Scientist: The target is acylphosphatase from Anaerotruncus, with this sequence: MQKIRWYVLVSGRVQDVGFRFFSRCLALLGGLTGWVRNRPDGRVELEIQGPQDRVNTFLRRMKKGTRRVQVETVETEPRETLPNEKHFIVRYDDI

The starting design is a 63-residue minibinder: HNSSSKEEEEEEEEEEELQELILKIIQEKYDAFFDSKNPSKEERERFEERLEELLEKILKAIQ

All structures and binding outcomes here are computed predictions, not measurements.

Is the binder's E52I mutant predicted to be a stronger or weaker binder than the starting design?

Colleague: Stronger. On the binder's second helix, E52 lies against target F21 and R24 and forms a salt bridge with R24. Isoleucine keeps both neighbours and adds target L28. Binder E56 also loses its bridge to R24, and binder E45 leaves target Y92, but binder E49 takes over pairing with R24. A hydrophobic side chain probably suits this largely nonpolar patch better. E52I is carried forward, and this design becomes our reference.

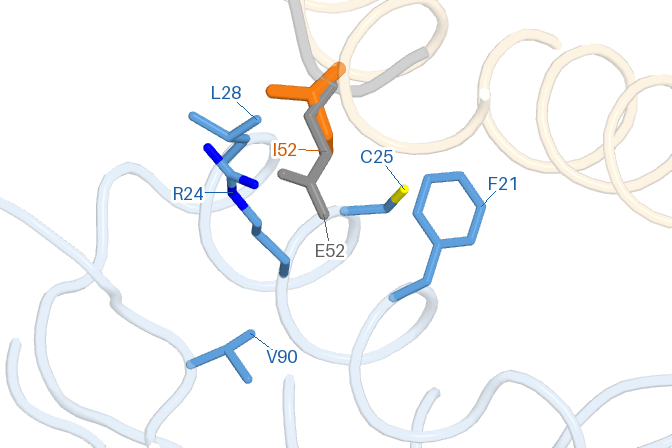
E52I with target F21, R24, C25, L28 and V90, showing the old side chain in gray, the new one in orange and target residues in blue. The close-ups each come from a single predicted structure, whose polar contacts are dashed; the text follows the consensus of the predictions, so the two can differ.

Scientist: Will the target be bound less tightly after E20V and Q27L?

Colleague: No, about as tightly, by the prediction. Both sit on the first helix. Valine gives up a salt bridge with target R61 and only grazes it. Leucine keeps the glutamine's contact with target T66 and adds F22, which binder L23 loses. The reference stays.

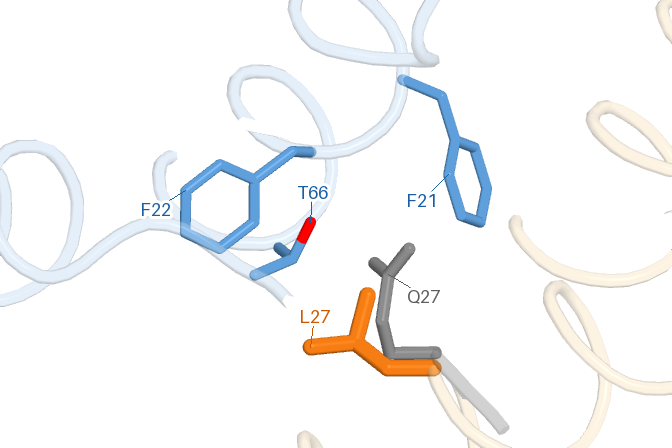
Q27L with target F21, F22 and T66.

Scientist: How's binding affected by Q63N?

Colleague: It isn't, really, in the model. Neither side chain at the binder's tail makes lasting contact with the target.

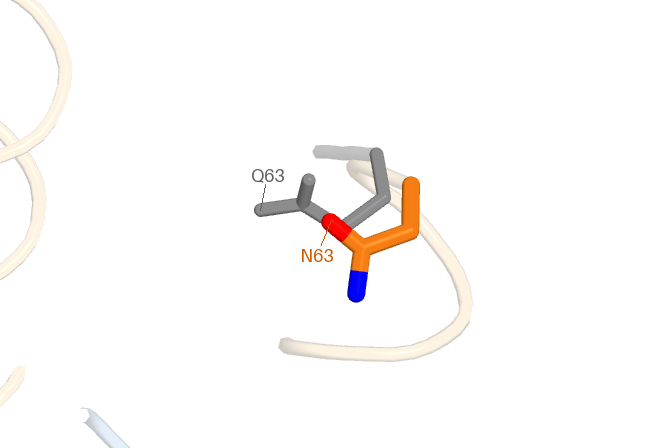
Q63N, with no target residue near enough to draw.

Scientist: Does the mutant with I52V and L55F bind less or more avidly than the reference?

Colleague: Less avidly, as modelled. The shorter valine loses target L28, while phenylalanine keeps target C25 and L28 and adds L29. Binder Q19 loses its hydrogen bonds to the target's L29 backbone and R61, and salt bridges shift elsewhere. The ring may push the binder out of position, but neither mutation can be blamed alone.

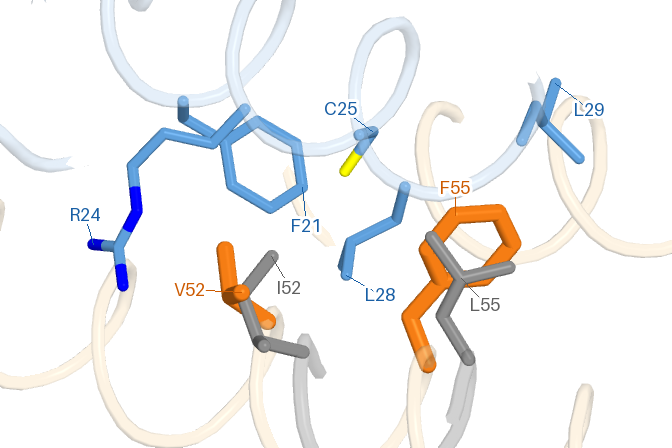
I52V and L55F with target F21, R24, C25, L28 and L29.

Scientist: Classify E20V alone as affinity-enhancing, affinity-reducing or neutral.

Colleague: Predicted neutral. The salt bridge to target R61 goes, but binder E16 picks up that arginine and may compensate. This suggests Q27L also did little in the earlier pair.

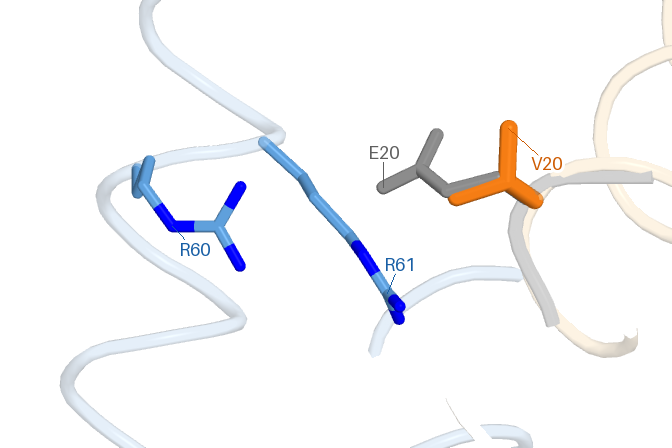
E20V with target R60 and R61.

Scientist: Is the L23F mutant a stronger or weaker binder than the reference?

Colleague: Far weaker, the prediction says. Binder L23, on the first helix, nestles against target F22, L26 and L29. Phenylalanine touches all of these plus C25, so lost contacts don't explain the drop. Perhaps the rigid ring fits poorly in a space that suits leucine.

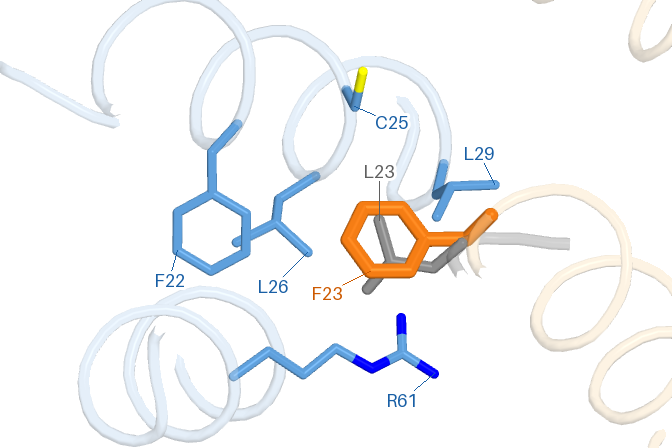
L23F with target F22, C25, L26, L29 and R61.

Scientist: Will the target be bound less tightly after L23K and F34K?

Colleague: Yes, predicted binding is much weaker, and the binder can't be placed reliably. In the reference, binder L23 has hydrophobic neighbours, whereas binder F34 only brushes target R68. Burying a charge at 23 is the likelier problem, though the mutations aren't separated.

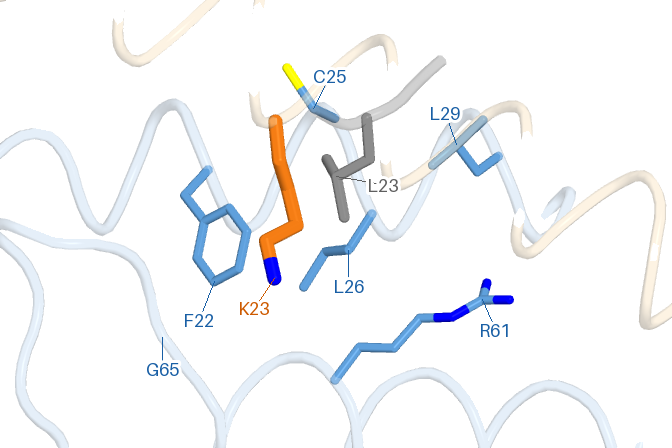
L23K with target F22, C25, L26, L29, R61 and G65.

Scientist: How's binding affected by E11K?

Colleague: Hardly at all, as computed. Neither residue at this first-helix position steadily contacts the target, which probably explains why reversing the charge is tolerated.

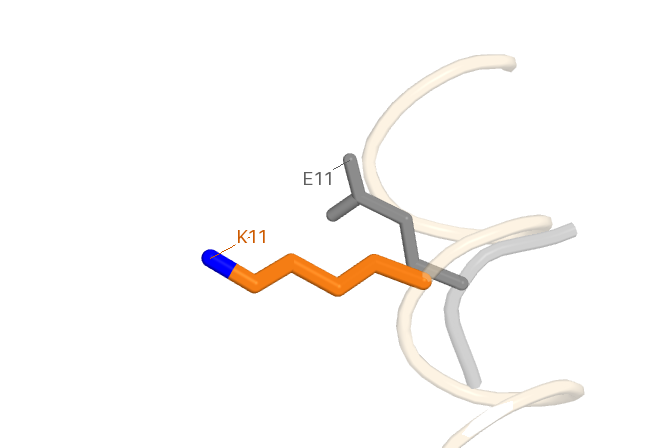
E11K, with no target residue near enough to draw.

Scientist: Does the L55K mutant bind less or more avidly than the reference?

Colleague: Far less avidly in the prediction, with no trustworthy bound arrangement. Binder L55 rests against target C25 and L28. Lysine there would presumably have to shed water without an opposite charge to repay the cost.

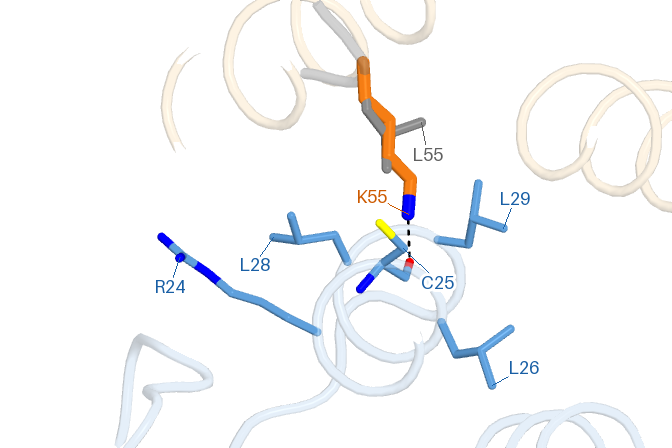
L55K with target R24, C25, L26, L28 and L29.

Scientist: How would you classify L55A?

Colleague: Affinity-reducing, as modelled. Alanine loses target C25 and scarcely reaches L28. Binder I22 and I52 gain contacts with target L29 and C25, respectively, but apparently can't make up the difference. Position 55 seems to need some bulk as well as nonpolar character.

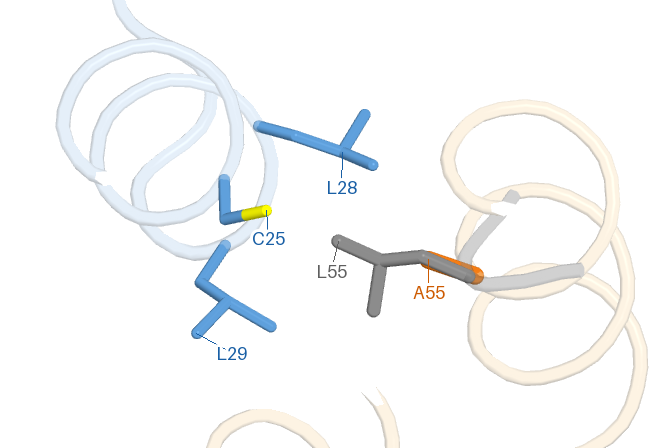
L55A with target C25, L28 and L29.

Scientist: Do Q27L and A32K together make a stronger or weaker binder?

Colleague: Neither, it's predicted about on par with the reference. Leucine again adds target F22 alongside T66, while binder position 32 has no stable contact before or after. Neither mutation is kept.

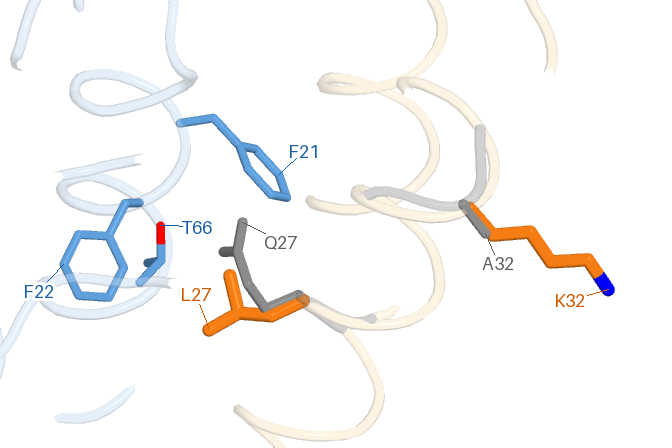
Q27L and A32K with target F21, F22 and T66.

Scientist: Will the target be bound less tightly after L23E and I52R?

Colleague: Yes, far less tightly in the model, which leaves the binder's placement uncertain. The reference's L23 meets target F22, L26 and L29, and its I52 meets target F21, R24 and L28. Charges probably suit both patches badly, and arginine could also repel target R24, but their shares are unknown.

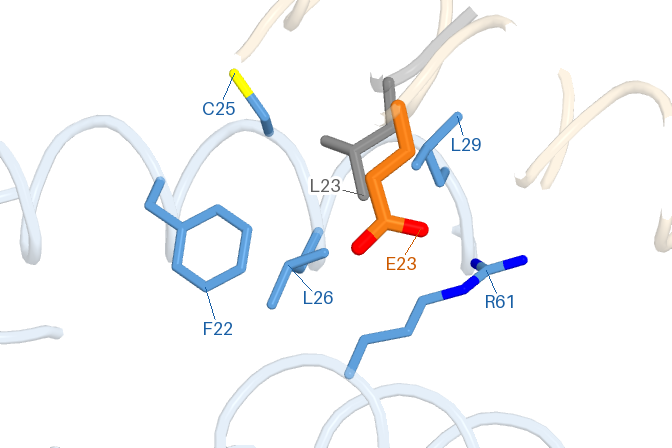
L23E, laid onto the reference's pose, with target F22, C25, L26, L29 and R61.

Scientist: How's binding affected by Q19K with E20L?

Colleague: Negatively, according to the prediction. Lysine still touches target L29, but loses the glutamine's hydrogen bonds to that backbone and to target R61, and sits near the target's positive R54. Leucine at 20 leans on R61 without a salt bridge. Binder L23 also slips off target F22 and L26 toward C25. Since E20V was tolerated, I suspect Q19K, though it isn't isolated.

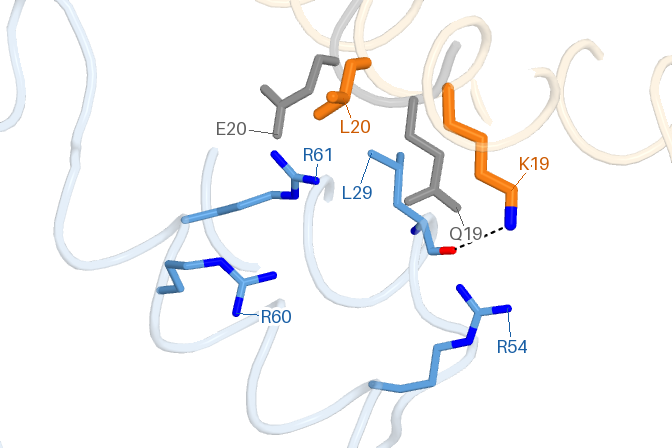
Q19K and E20L with target L29, R54, R60 and R61.

Scientist: Does the L51D mutant bind less or more avidly?

Colleague: Less avidly, as computed. Both residues at this second-helix position touch target F21, and binder I52 even gains target C25. The likely trouble is chemical: a carboxylate is a poorer partner than leucine for a hydrophobic ring.

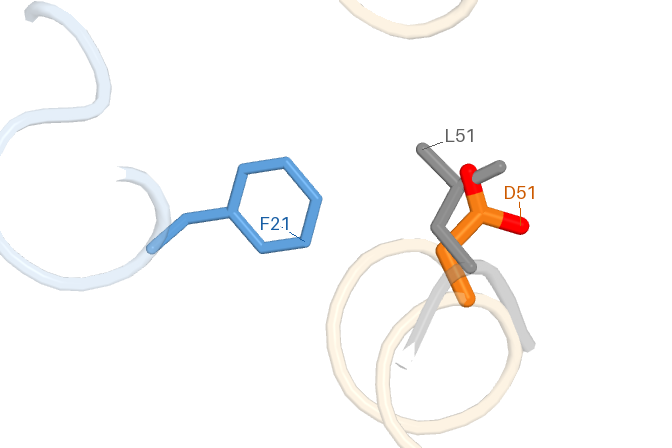
L51D with target F21.

Scientist: Classify Q27L with F34V: enhancing, reducing or neutral?

Colleague: Affinity-enhancing, by the prediction. Leucine adds target F22 while keeping T66, and valine settles against target R68, which phenylalanine only skimmed. Binder Y30 loses target G18. Q27L made little difference in its earlier pairings, so the gain may come from F34V or from the combination. Both join E52I in the new reference.

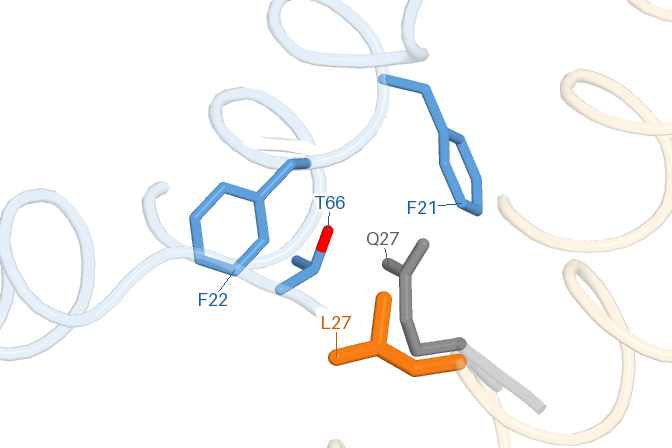
Q27L with target F21, F22 and T66.

Scientist: Is the mutant with E48F and L51M stronger or weaker than that reference?

Colleague: Weaker, in the model. Both second-helix positions touch target F21 before and after, so the contacts explain neither the loss nor which mutation causes it. Adding an aromatic ring beside F21 is no guarantee of a gain.

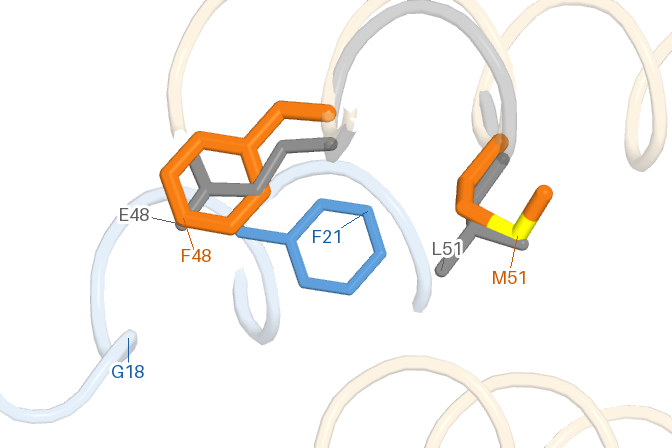
E48F and L51M with target G18 and F21.

Scientist: Will the target be bound less tightly after E45R and E56D?

Colleague: No, similar binding is expected. Binder E45 hardly reaches target R20. Arginine gains target Y92 and a salt bridge with D94, but brings a like charge close to R20. The shorter aspartate at 56 nearly loses target L28. Gains and losses may cancel, and the reference stays.

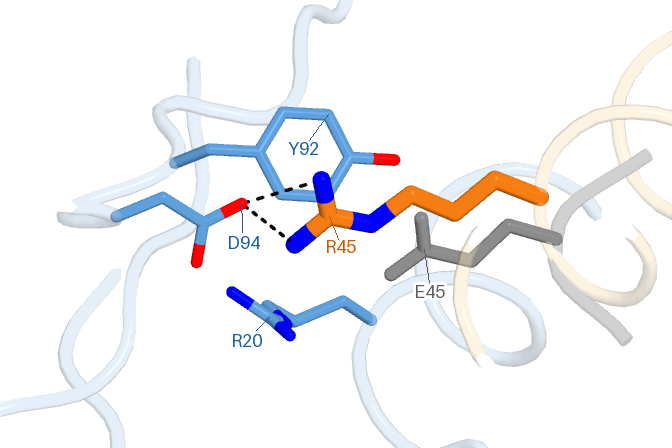
E45R with target R20, Y92 and D94.

Scientist: How's binding affected by E20R with L23W?

Colleague: Negatively, as predicted. Arginine forfeits the glutamate's salt bridges, which in this reference reach both target R60 and R61. Tryptophan keeps the leucine's neighbours and adds target C25, as phenylalanine did. That fits a poor match for rings at binder position 23, although either mutation could contribute.

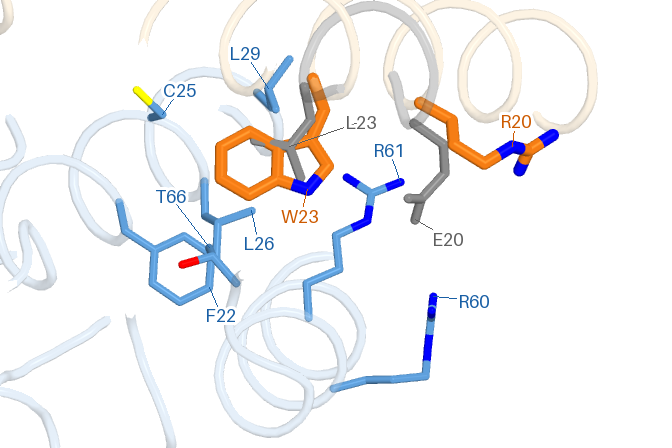
L23W and E20R with target F22, C25, L26, L29, R60, R61 and T66.

Scientist: Does the mutant with E15Q and L55V bind less or more avidly?

Colleague: About equally avidly, as modelled. Glutamine replaces the salt bridge to target R54 with a hydrogen bond. Valine loses target C25 but holds L28, and binder I22 gains target L29. Valine seems to retain enough bulk where alanine didn't. Neither mutation is carried forward.

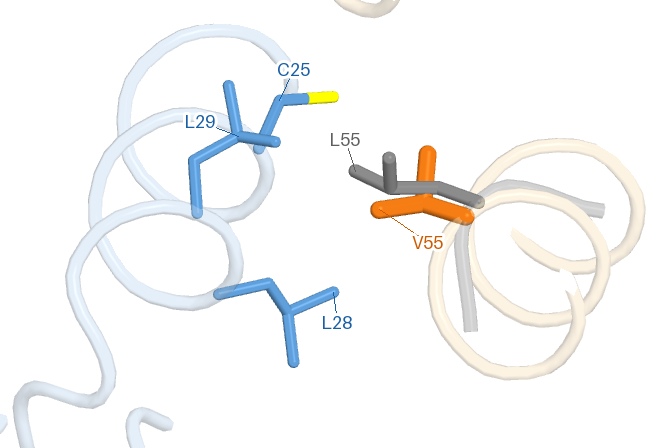
L55V with target C25, L28 and L29.

Scientist: Which design is best overall?

Colleague: The one carrying Q27L, F34V and E52I. It is predicted to bind far better than the start, with a confidently modelled interface: HNSSSKEEEEEEEEEEELQELILKIILEKYDAFVDSKNPSKEERERFEERLIELLEKILKAIQ

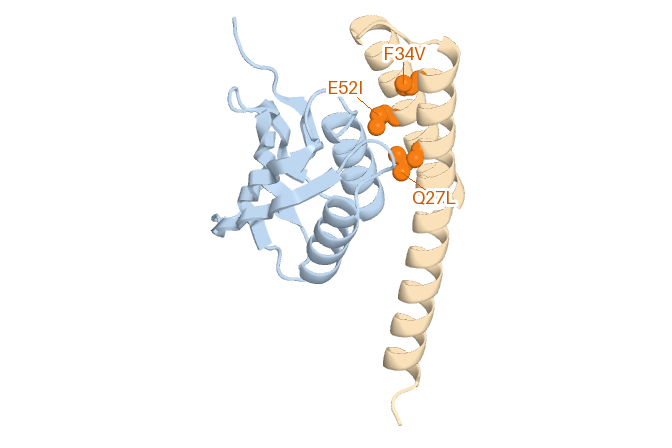
The whole final complex, with the target pale blue, the binder pale orange and the side chains changed from the start as orange spheres.

Scientist: What does this target want from a binder?

Colleague: The predictions favor medium-sized aliphatic side chains over the target's hydrophobic patch of F21, F22, C25, L26, L28 and L29. On the binder, that means leucine at 23 and 51, isoleucine at 52, and leucine at 55, where valine appears tolerable. They also favor binder L27 and V34 together, extending the interface toward target T66 and R68.

Around that core, the target's arginines meet polar and acidic partners. Binder Q19 hydrogen-bonds to target R61 and the L29 backbone. Binder E15, E16 and E20 pair with target R54, R60 and R61, binder E49 with target R24, and binder D31 and D35 with target R67 and R68. The bridges from binder positions 15 and 20 look individually dispensable.

The predictions argue against charges in the binder's core, aromatic rings at 23, alanine at 55 and probably lysine at 19. An extra contact alone isn't enough: shape and chemistry appear to matter more.